The starting design is an antibody Fv that sits against a DNA-binding helix-turn-helix protein, its target. No binder here has been made or tested, so all structures and binding effects are predictions.

Target: MTLREWMAREGLSNQDMGQRLGRAANSVSRWRNGTRLPRPSDLVAIARVTGGEVTANDFFHAPRSGSIQPAQVA

Starting design: VH: QVQLVQSGAEVKKPGSSVKVSCKASGDTISKLGISWVRQAPGQGLEWMGGINPRSGRTNYAPKFQDTVTITADKSTNTVYMEMRSLRSEDTAVYYCASGWLLFPPEPSRIPWGQGTLVTVSS VL: QSALTQPASVSGSPGQSITISCTGTSSDVGNYYLISWYQQHPGKAPKLMIFDDSKRPSGVSNRFSGSKSGNTASLTISGLQVEDEADYYCSSYNLITNKTVFGGGTKLTVL

Here is the predicted structure of the unmutated complex.
């Protein structure tokens, strides 16, 4: 599931999620909105906090302005 | 504080099925997620698969995908691993462990069950 | 089988340092893969010693350290003690596929 969907299910703001991840709320906003890909260390934190429900593939396939196309990862 | 307690040893005939339980205490299985790992006598560890009980999602190693079913019962805080069409080479100790991908949400809380010996012989 | 290669055995004397290697193909070790190390004494469940390549869980001695470079991960045990004699397994978690694999294991003998 996407980070946006997961956060909505859990009722978490960008700030709440940022505190859980040890990351800035602005970084959470960019990942949630698809304007920036998480780095590998960010993917680790997201996967751990979400219990693996949000994976790297949930960012590679999300539609977004200026985003990386799925074929670039395969 | 968190503990995983598994069901007792089993002796099975080839072609039969086994269902091993893993009951958590001190936390919920929805928060922990659970993996199953087996170890044949004198052999190494082999990750079989896991379940995230919050979502009900499962992930299996390709070798086990056709013969293993992992389920969760949130009301009893218990995860089950069922293996079908048992063969003698399935004789092993079967462990449950925290984290549905051996990737626990809280690494300082990393319980493994005590192991369940499943012996498959005619 | 295992896509991660470990030496079958290593040995050392008390007080020495030893290193156990875990070498994967390009698909099993790298930036999107997390390495863990497990200690297993005979008849007991495995114990997590290192996670996220180099982090120690609470209660694990700082004599145990992990590192990763290229396709090879390493577990180093300094100040070797008799009770360190056990089997050691690496594992690789793939952040992309959500799959985990174990190495074949290494028997550590303390002489």
């Amino acid at each position: 599931m996407t980070l946006r969907e997961w956060m909505a299910r859990e009722g978490l703001s960008n700030q709440d999620m940022g505190q859980r991840l040890g990351r800035a709320a602005n970084s959470v906003s960019r990942w949630r909105n698809g304007t920036r890909l998480p780095r590998p260390s960010d993917l680790v934190a997201i996967a751990r906090v979400t219990g693996g429900e949000v994976t790297a593939n949930d960012f590679f396939h999300a539609p977004r302005s200026g985003s990386i196309q799925p074929a670039q990862v395969a | 504080q968190v503990q995983l307690v598994q069901s007792g040893a089993e002796v099975k005939k080839p072609g039969s099925s086994v269902k091993v339980s893993c009951k958590a205490s001190g936390d919920t299985i929805s928060k922990l997620g659970i993996s199953w790992v087996r170890q044949a006598p004198g052999q190494g560890l082999e990750w079989m698969g896991g379940i995230n009980p919050r979502s009900g999602r499962t992930n299996y190693a390709p070798k086990f995908q056709d013969t293993v079913t992992i389920t969760a019962d949130k009301s009893t805080n218990t995860v089950y691993m069922e293996m079908r069409s048992l063969r003698s080479e399935d004789t092993a100790v079967y462990y449950c462990a925290s984290g549905w991908l051996l990737f626990p949400p809280e690494p300082s809380r990393i319980p493994w069950g005590q192991g369940t010996l499943v012996t498959v012989s005619s | 089988q295992s896509a991660l290669t470990q030496p079958a055995s290593v040995s050392g004397s008390p007080g020495q340092s030893i290193t156990i290697s875990c070498t994967g193909t390009s698909s099993d070790v790298g930036n999107y893969y997390l390495i863990s190390w497990y200690q297993q004494h005979p008849g007991k469940a495995p114990k997590l010693m290192i996670f996220d390549d180099s982090k120690r869980p609470s209660g694990v001695s700082n004599r145990f350290s992990g590192s990763k470079s290229g396709n090879t991960a390493s577990l180093t045990i300094s100040g070797l003690q008799v009770e360190d004699e056990a089997d050691y397994y690496c594992s690789s978690y793939n952040l992309i596929t959500n799959k985990t694999v174990f190495g074949g294991g290494t028997k550590l003998t303390v002489l």

Numbering runs sequentially along each chain. Light-chain Y32, L34 and L95 and heavy-chain F103 cover a helical patch formed by target P40, L43, V44 and A47, while light-chain D52 makes a salt bridge with target R48. Heavy-chain CDR-H2 and light-chain CDR-L3 meet the loop and helix that follow, from target G51 to N57. Each trial mutates the best design so far, called the parent sequence.

## Trial 1: heavy-chain 52

Consider heavy-chain N52T, which is predicted to leave binding about the same. The CDR-H2 asparagine hydrogen-bonds to the backbone of target G51 and rests against target E53, whereas threonine only grazes E53. That bond appears dispensable here, and the parent sequence stays.

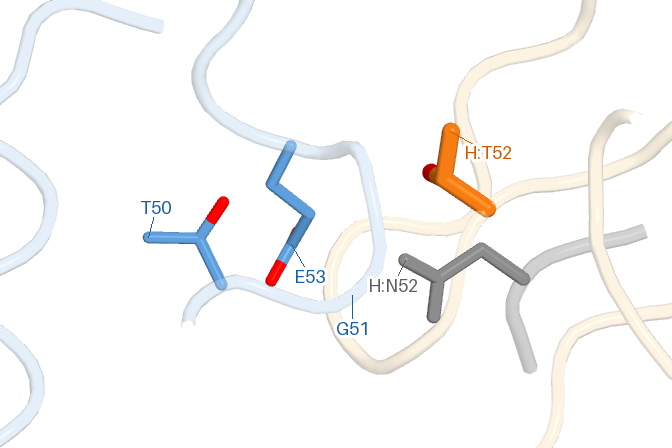
Heavy-chain N52T near target T50, G51 and E53, with the old side chain gray, the new one orange and target residues blue. The close-ups each come from a single predicted structure, whose polar contacts are dashed; the discussion ignores those that don't recur across predictions.

## Trial 2: light-chain 95

With light-chain L95Y, the binder is predicted to be far weaker than the parent sequence. Leucine in CDR-L3 lies against target V44, but the tyrosine variant cannot be placed reliably. The larger, polar-tipped ring may not fit, and leucine stays.

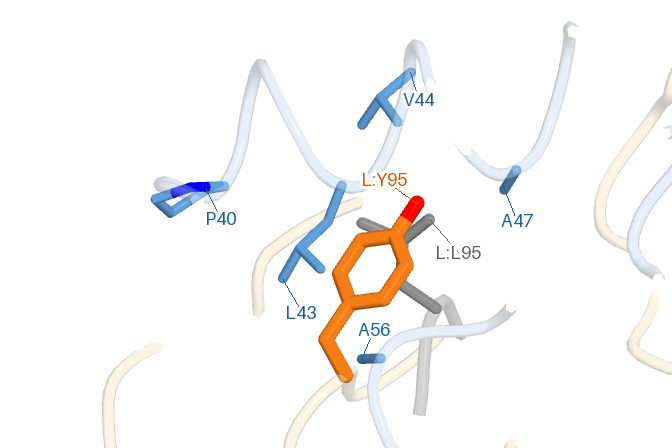
Light-chain L95Y near target P40, L43, V44, A47 and A56.

## Trial 3: heavy-chain 103 and 107

I'd call heavy-chain F103R + P107V a large loss for predicted binding. In CDR-H3, F103 covers target V44, A47 and R48, and P107 also touches R48. The variant has no dependable pose and is dropped. Either a positive charge near target R48 or the loss of proline's rigidity could be responsible.

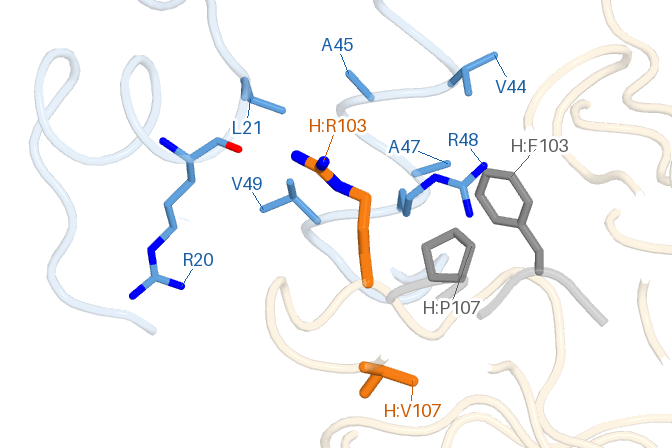
Heavy-chain F103R + P107V laid onto the earlier pose, near target V44, A45, A47, R48 and V49.

## Trial 4: heavy-chain 103

Against this target, heavy-chain F103Y is predicted to bind far worse than the parent sequence. Adding just a hydroxyl to the ring that covers target V44, A47 and R48 leaves the pose uncertain. In this arrangement the spot seems to reject polar groups, as the arginine variant also suggests, so phenylalanine stays.

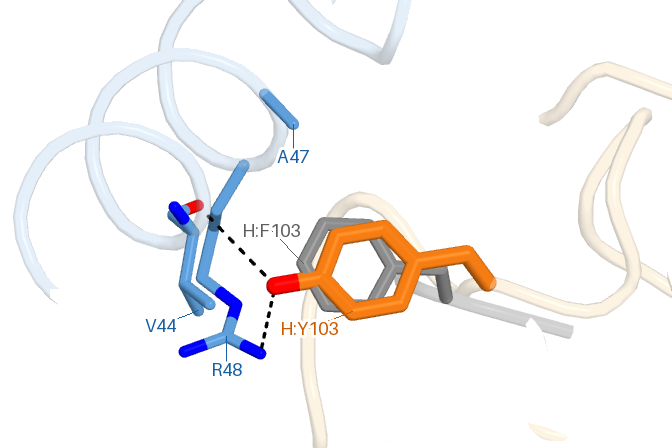
Heavy-chain F103Y beside target V44, A47 and R48.

## Trial 5: light-chain 98

Light-chain N98I likely loosens binding, according to the prediction. The CDR-L3 asparagine rests against target T55, while isoleucine yields no trustworthy pose and is discarded. A side chain unable to hydrogen-bond may suit these polar surroundings poorly.

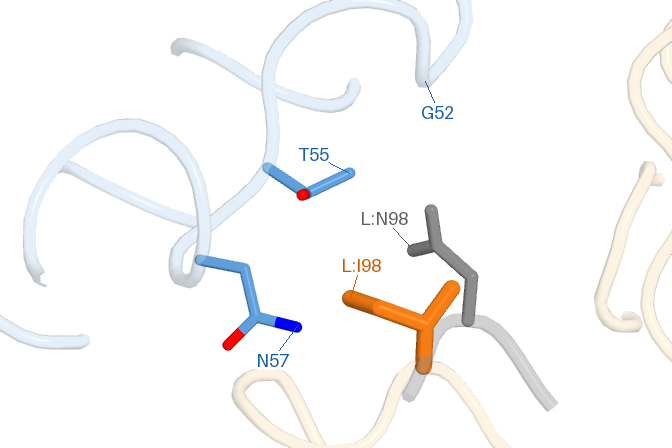
Light-chain N98I near target G52, T55 and N57.

## Trial 6: light-chain 96

Consider light-chain I96F, which is predicted to improve binding. Isoleucine offers only a backbone hydrogen bond to target N57. Phenylalanine keeps it and adds packing against target A56, N57 and F60, plausibly burying more nonpolar surface. Light-chain L95 also reaches target L43, and heavy-chain R54 moves away from the like-charged target R9. This becomes the parent sequence.

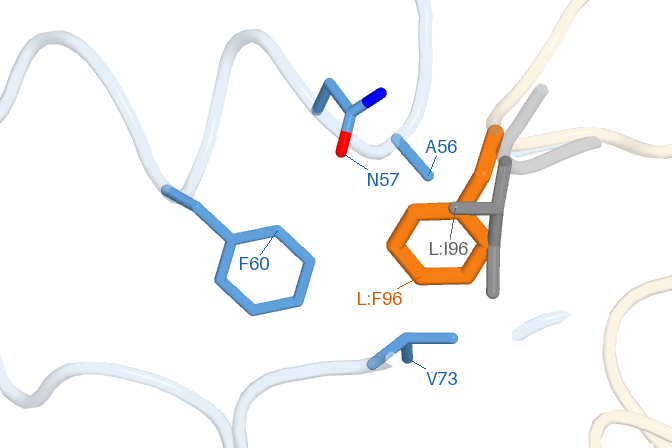
Light-chain I96F near target A56, N57, F60 and V73.

## Trial 7: light-chain 98

With light-chain N98E, the binder is predicted to be stronger than the parent sequence. Asparagine here hydrogen-bonds to the backbone of target G52, while the longer glutamate bonds to target T55 and N57 and still packs against T55. These bonds may outweigh losses elsewhere, including the bond from heavy-chain W100 to target G51. The mutation carries forward.

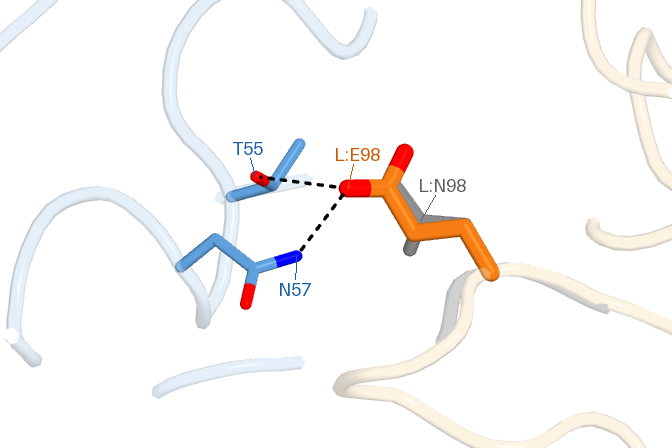
Light-chain N98E with target T55 and N57, the old binder laid onto the new pose.

## Trial 8: heavy-chain 52 and light-chain 33

I'd call heavy-chain N52Y + light-chain Y33Q a gain for predicted binding. Tyrosine trades the hydrogen bond to target G51 for packing against target G52. Light-chain 33, in CDR-L1, has no lasting target contact before or after. The pose shifts, bringing heavy-chain L102 onto target R48 and G51. Neither mutation can be credited alone, and both are kept.

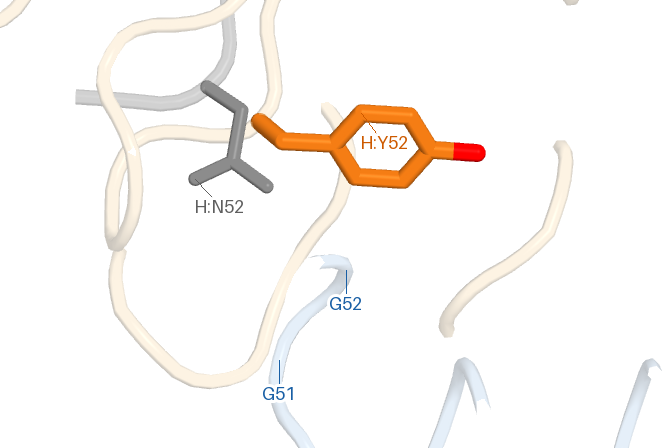
Heavy-chain N52Y beside target G51 and G52.

## Trial 9: light-chain 32

Against this target, light-chain Y32N is predicted to bind far worse than the parent sequence. The CDR-L1 tyrosine covers target P40 and L43, but asparagine holds no stable contact. The pose shifts, with light-chain L95 leaving target V44 and heavy-chain L102 leaving target R48. The ring seems to anchor the binder, and it stays.

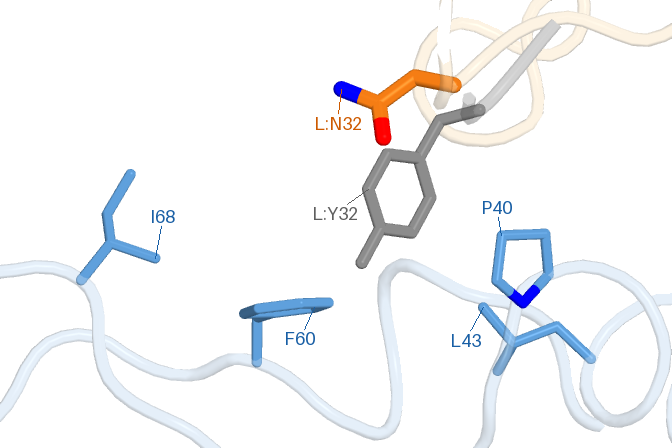
Light-chain Y32N near target P40, L43, F60 and I68.

## Trial 10: light-chain 52 and 98

Light-chain D52E + E98H likely loosens predicted binding. Glutamate in CDR-L2 preserves the salt bridge to target R48. Histidine exchanges a hydrogen bond to target T55 for one to target N57, while packing against T55. Those changes hardly explain the decline, though light-chain L95 also loses target V44 and heavy-chain L102 loses target G51. The pair is dropped.

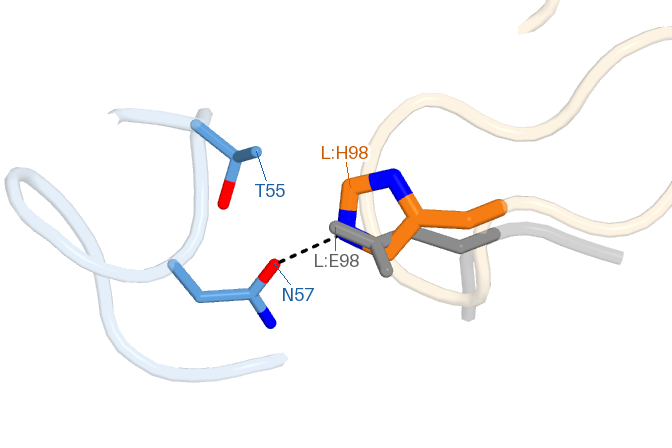
Light-chain E98H beside target T55 and N57.

## Trial 11: heavy-chain 52 and 99

Consider heavy-chain Y52N + G99D, which is predicted to improve binding. The restored asparagine gives up packing on target G52 and regains its bond to the backbone of target G51. Position 99, in CDR-H3, has no persistent target contact either way, and light-chain E98 loses its bond to target T55. The contacts do not clearly explain the gain, but both mutations enter the parent sequence.

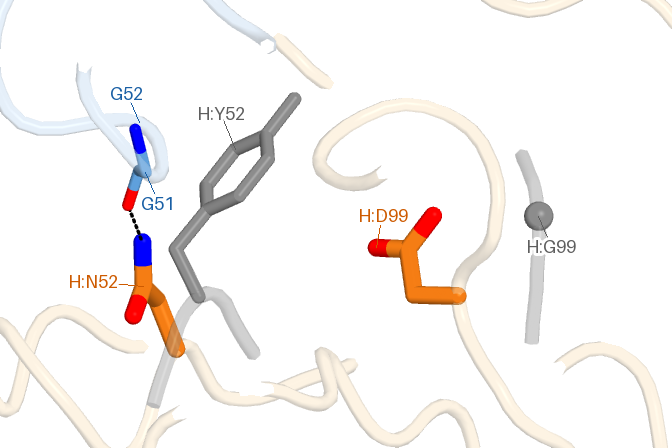
Heavy-chain Y52N + G99D, with target G51 and G52.

## Trial 12: light-chain 32

With light-chain Y32S, the binder is predicted to be weaker than the parent sequence. Serine loses the ring's hold on target P40 and L43, although light-chain L95 now reaches P40. As with asparagine, a small polar side chain apparently cannot cover this patch, so tyrosine remains.

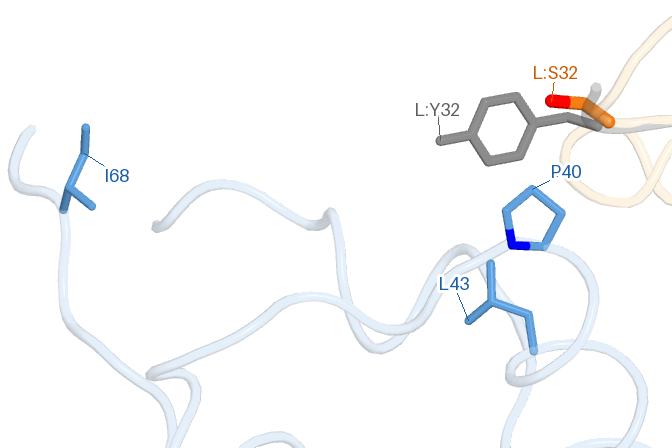
Light-chain Y32S near target P40, L43 and I68.

## Trial 13: heavy-chain 101 and 103

I'd call heavy-chain L101N + F103L a loss for predicted binding. In CDR-H3, L101 makes a backbone hydrogen bond to target R48, which asparagine only brushes. F103 now lies against target G51, and leucine keeps that contact. Suspicion falls on L101N, though it is not isolated, and neither mutation is kept.

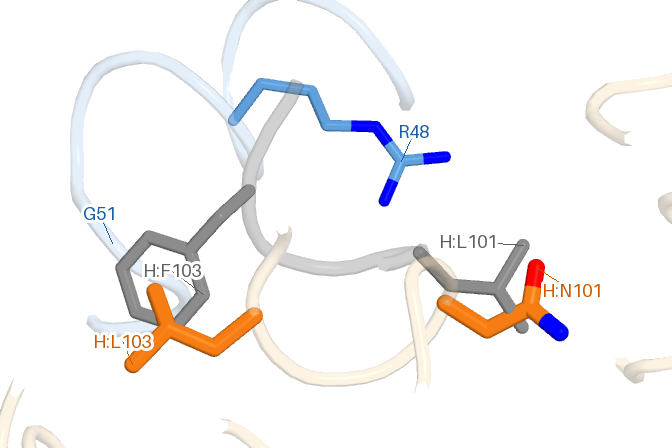
Heavy-chain L101N + F103L beside target R48 and G51.

## Trial 14: heavy-chain 101 and light-chain 95

Against this target, heavy-chain L101N + light-chain L95V is predicted to bind far worse than the parent sequence. The backbone bond to target R48 disappears again, and the shorter valine touches target A56 instead of V44. Losing two holds on one helix may explain the large decline. Both leucines stay.

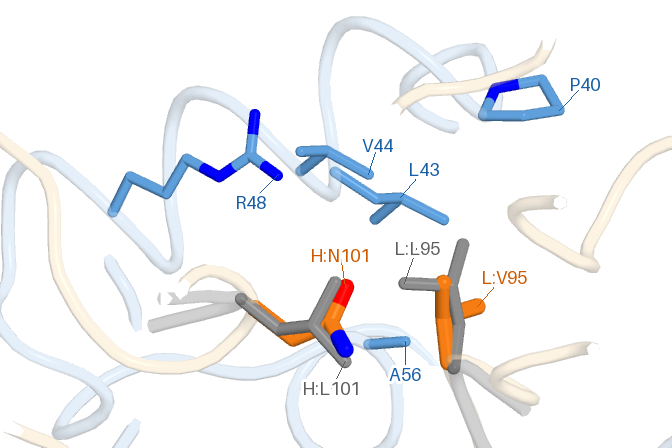
Heavy-chain L101N + light-chain L95V near target P40, L43, V44, R48 and A56.

## Trial 15: heavy-chain 55 and 102

Heavy-chain S55T + L102S likely tightens predicted binding. In CDR-H2, threonine packs against target E53, where serine had no regular contact. In CDR-H3, L102 only skims target A47, R48, G51 and G52, and serine lets go. Heavy-chain W100 settles onto target V44 and A47 and takes over the backbone bond to R48 from heavy-chain L101. This repacking may underlie the gain, and both mutations carry forward.

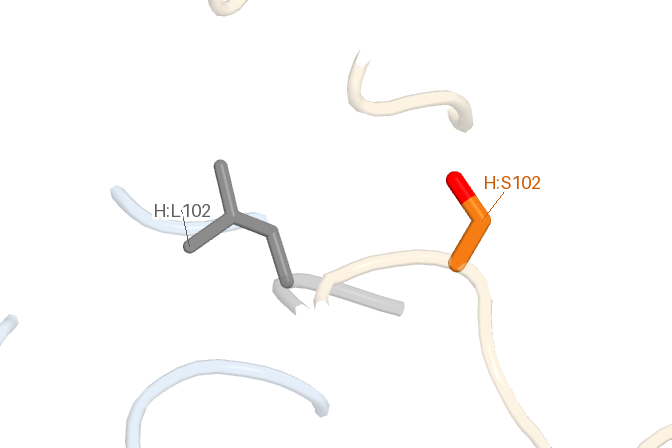
Heavy-chain L102S, with the old binder laid onto the new pose and no target residue close enough to draw.

## Trial 16: heavy-chain 104 and light-chain 52

Consider heavy-chain P104Y + light-chain D52T, which is predicted to worsen binding. Tyrosine packs against target R48, where the CDR-H3 proline no longer has a steady contact, but threonine gives up the salt bridge to R48. The new packing may not repay the lost charge pairing, and the parent sequence stands.

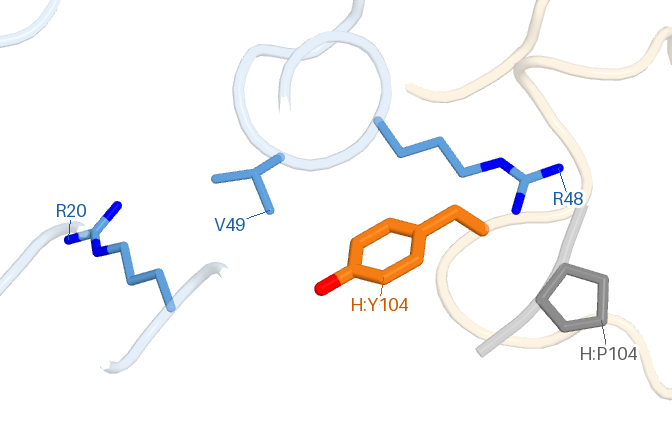
Heavy-chain P104Y near target R20, R48 and V49.

## What the target wants

The best design comes from trial 15 and is predicted to bind far better than the start, with a confidently modelled interface. It carries heavy-chain S55T + G99D + L102S and light-chain Y33Q + I96F + N98E.

Final design: VH: QVQLVQSGAEVKKPGSSVKVSCKASGDTISKLGISWVRQAPGQGLEWMGGINPRTGRTNYAPKFQDTVTITADKSTNTVYMEMRSLRSEDTAVYYCASDWLSFPPEPSRIPWGQGTLVTVSS VL: QSALTQPASVSGSPGQSITISCTGTSSDVGNYQLISWYQQHPGKAPKLMIFDDSKRPSGVSNRFSGSKSGNTASLTISGLQVEDEADYYCSSYNLFTEKTVFGGGTKLTVL

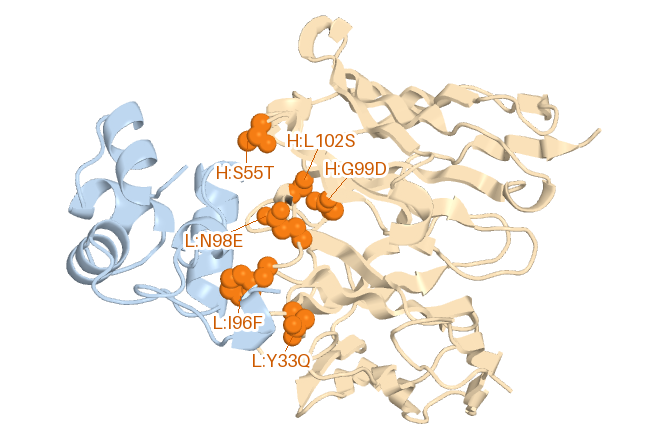
The final complex, with the target pale blue, the binder pale orange and side chains that differ from the start as orange spheres.

The predictions favor broad hydrophobic cover of the target helix: an aromatic ring at light-chain 32 over target P40 and L43, leucines at light-chain 34 and 95 on target V44, and heavy-chain W100 and L101 around target A47. Phenylalanine at light-chain 96 extends that cover to target A56, F60 and I68.

Polar groups complete the modelled interface. Light-chain D52 pairs with target R48, heavy-chain N52 bonds to the backbone of target G51, and heavy-chain R54 and T55 meet target E53. Glutamate is favored at light-chain 98, although its hydrogen bonds do not persist in the final model.

The predictions argue against small polar residues at light-chain 32, tyrosine at light-chain 95, isoleucine at light-chain 98 and, in the starting pose, tyrosine at heavy-chain 103. On weaker evidence from paired mutations, they also discourage shortening light-chain L95, making heavy-chain 101 polar, putting arginine at heavy-chain 103 or removing the acid that faces target R48.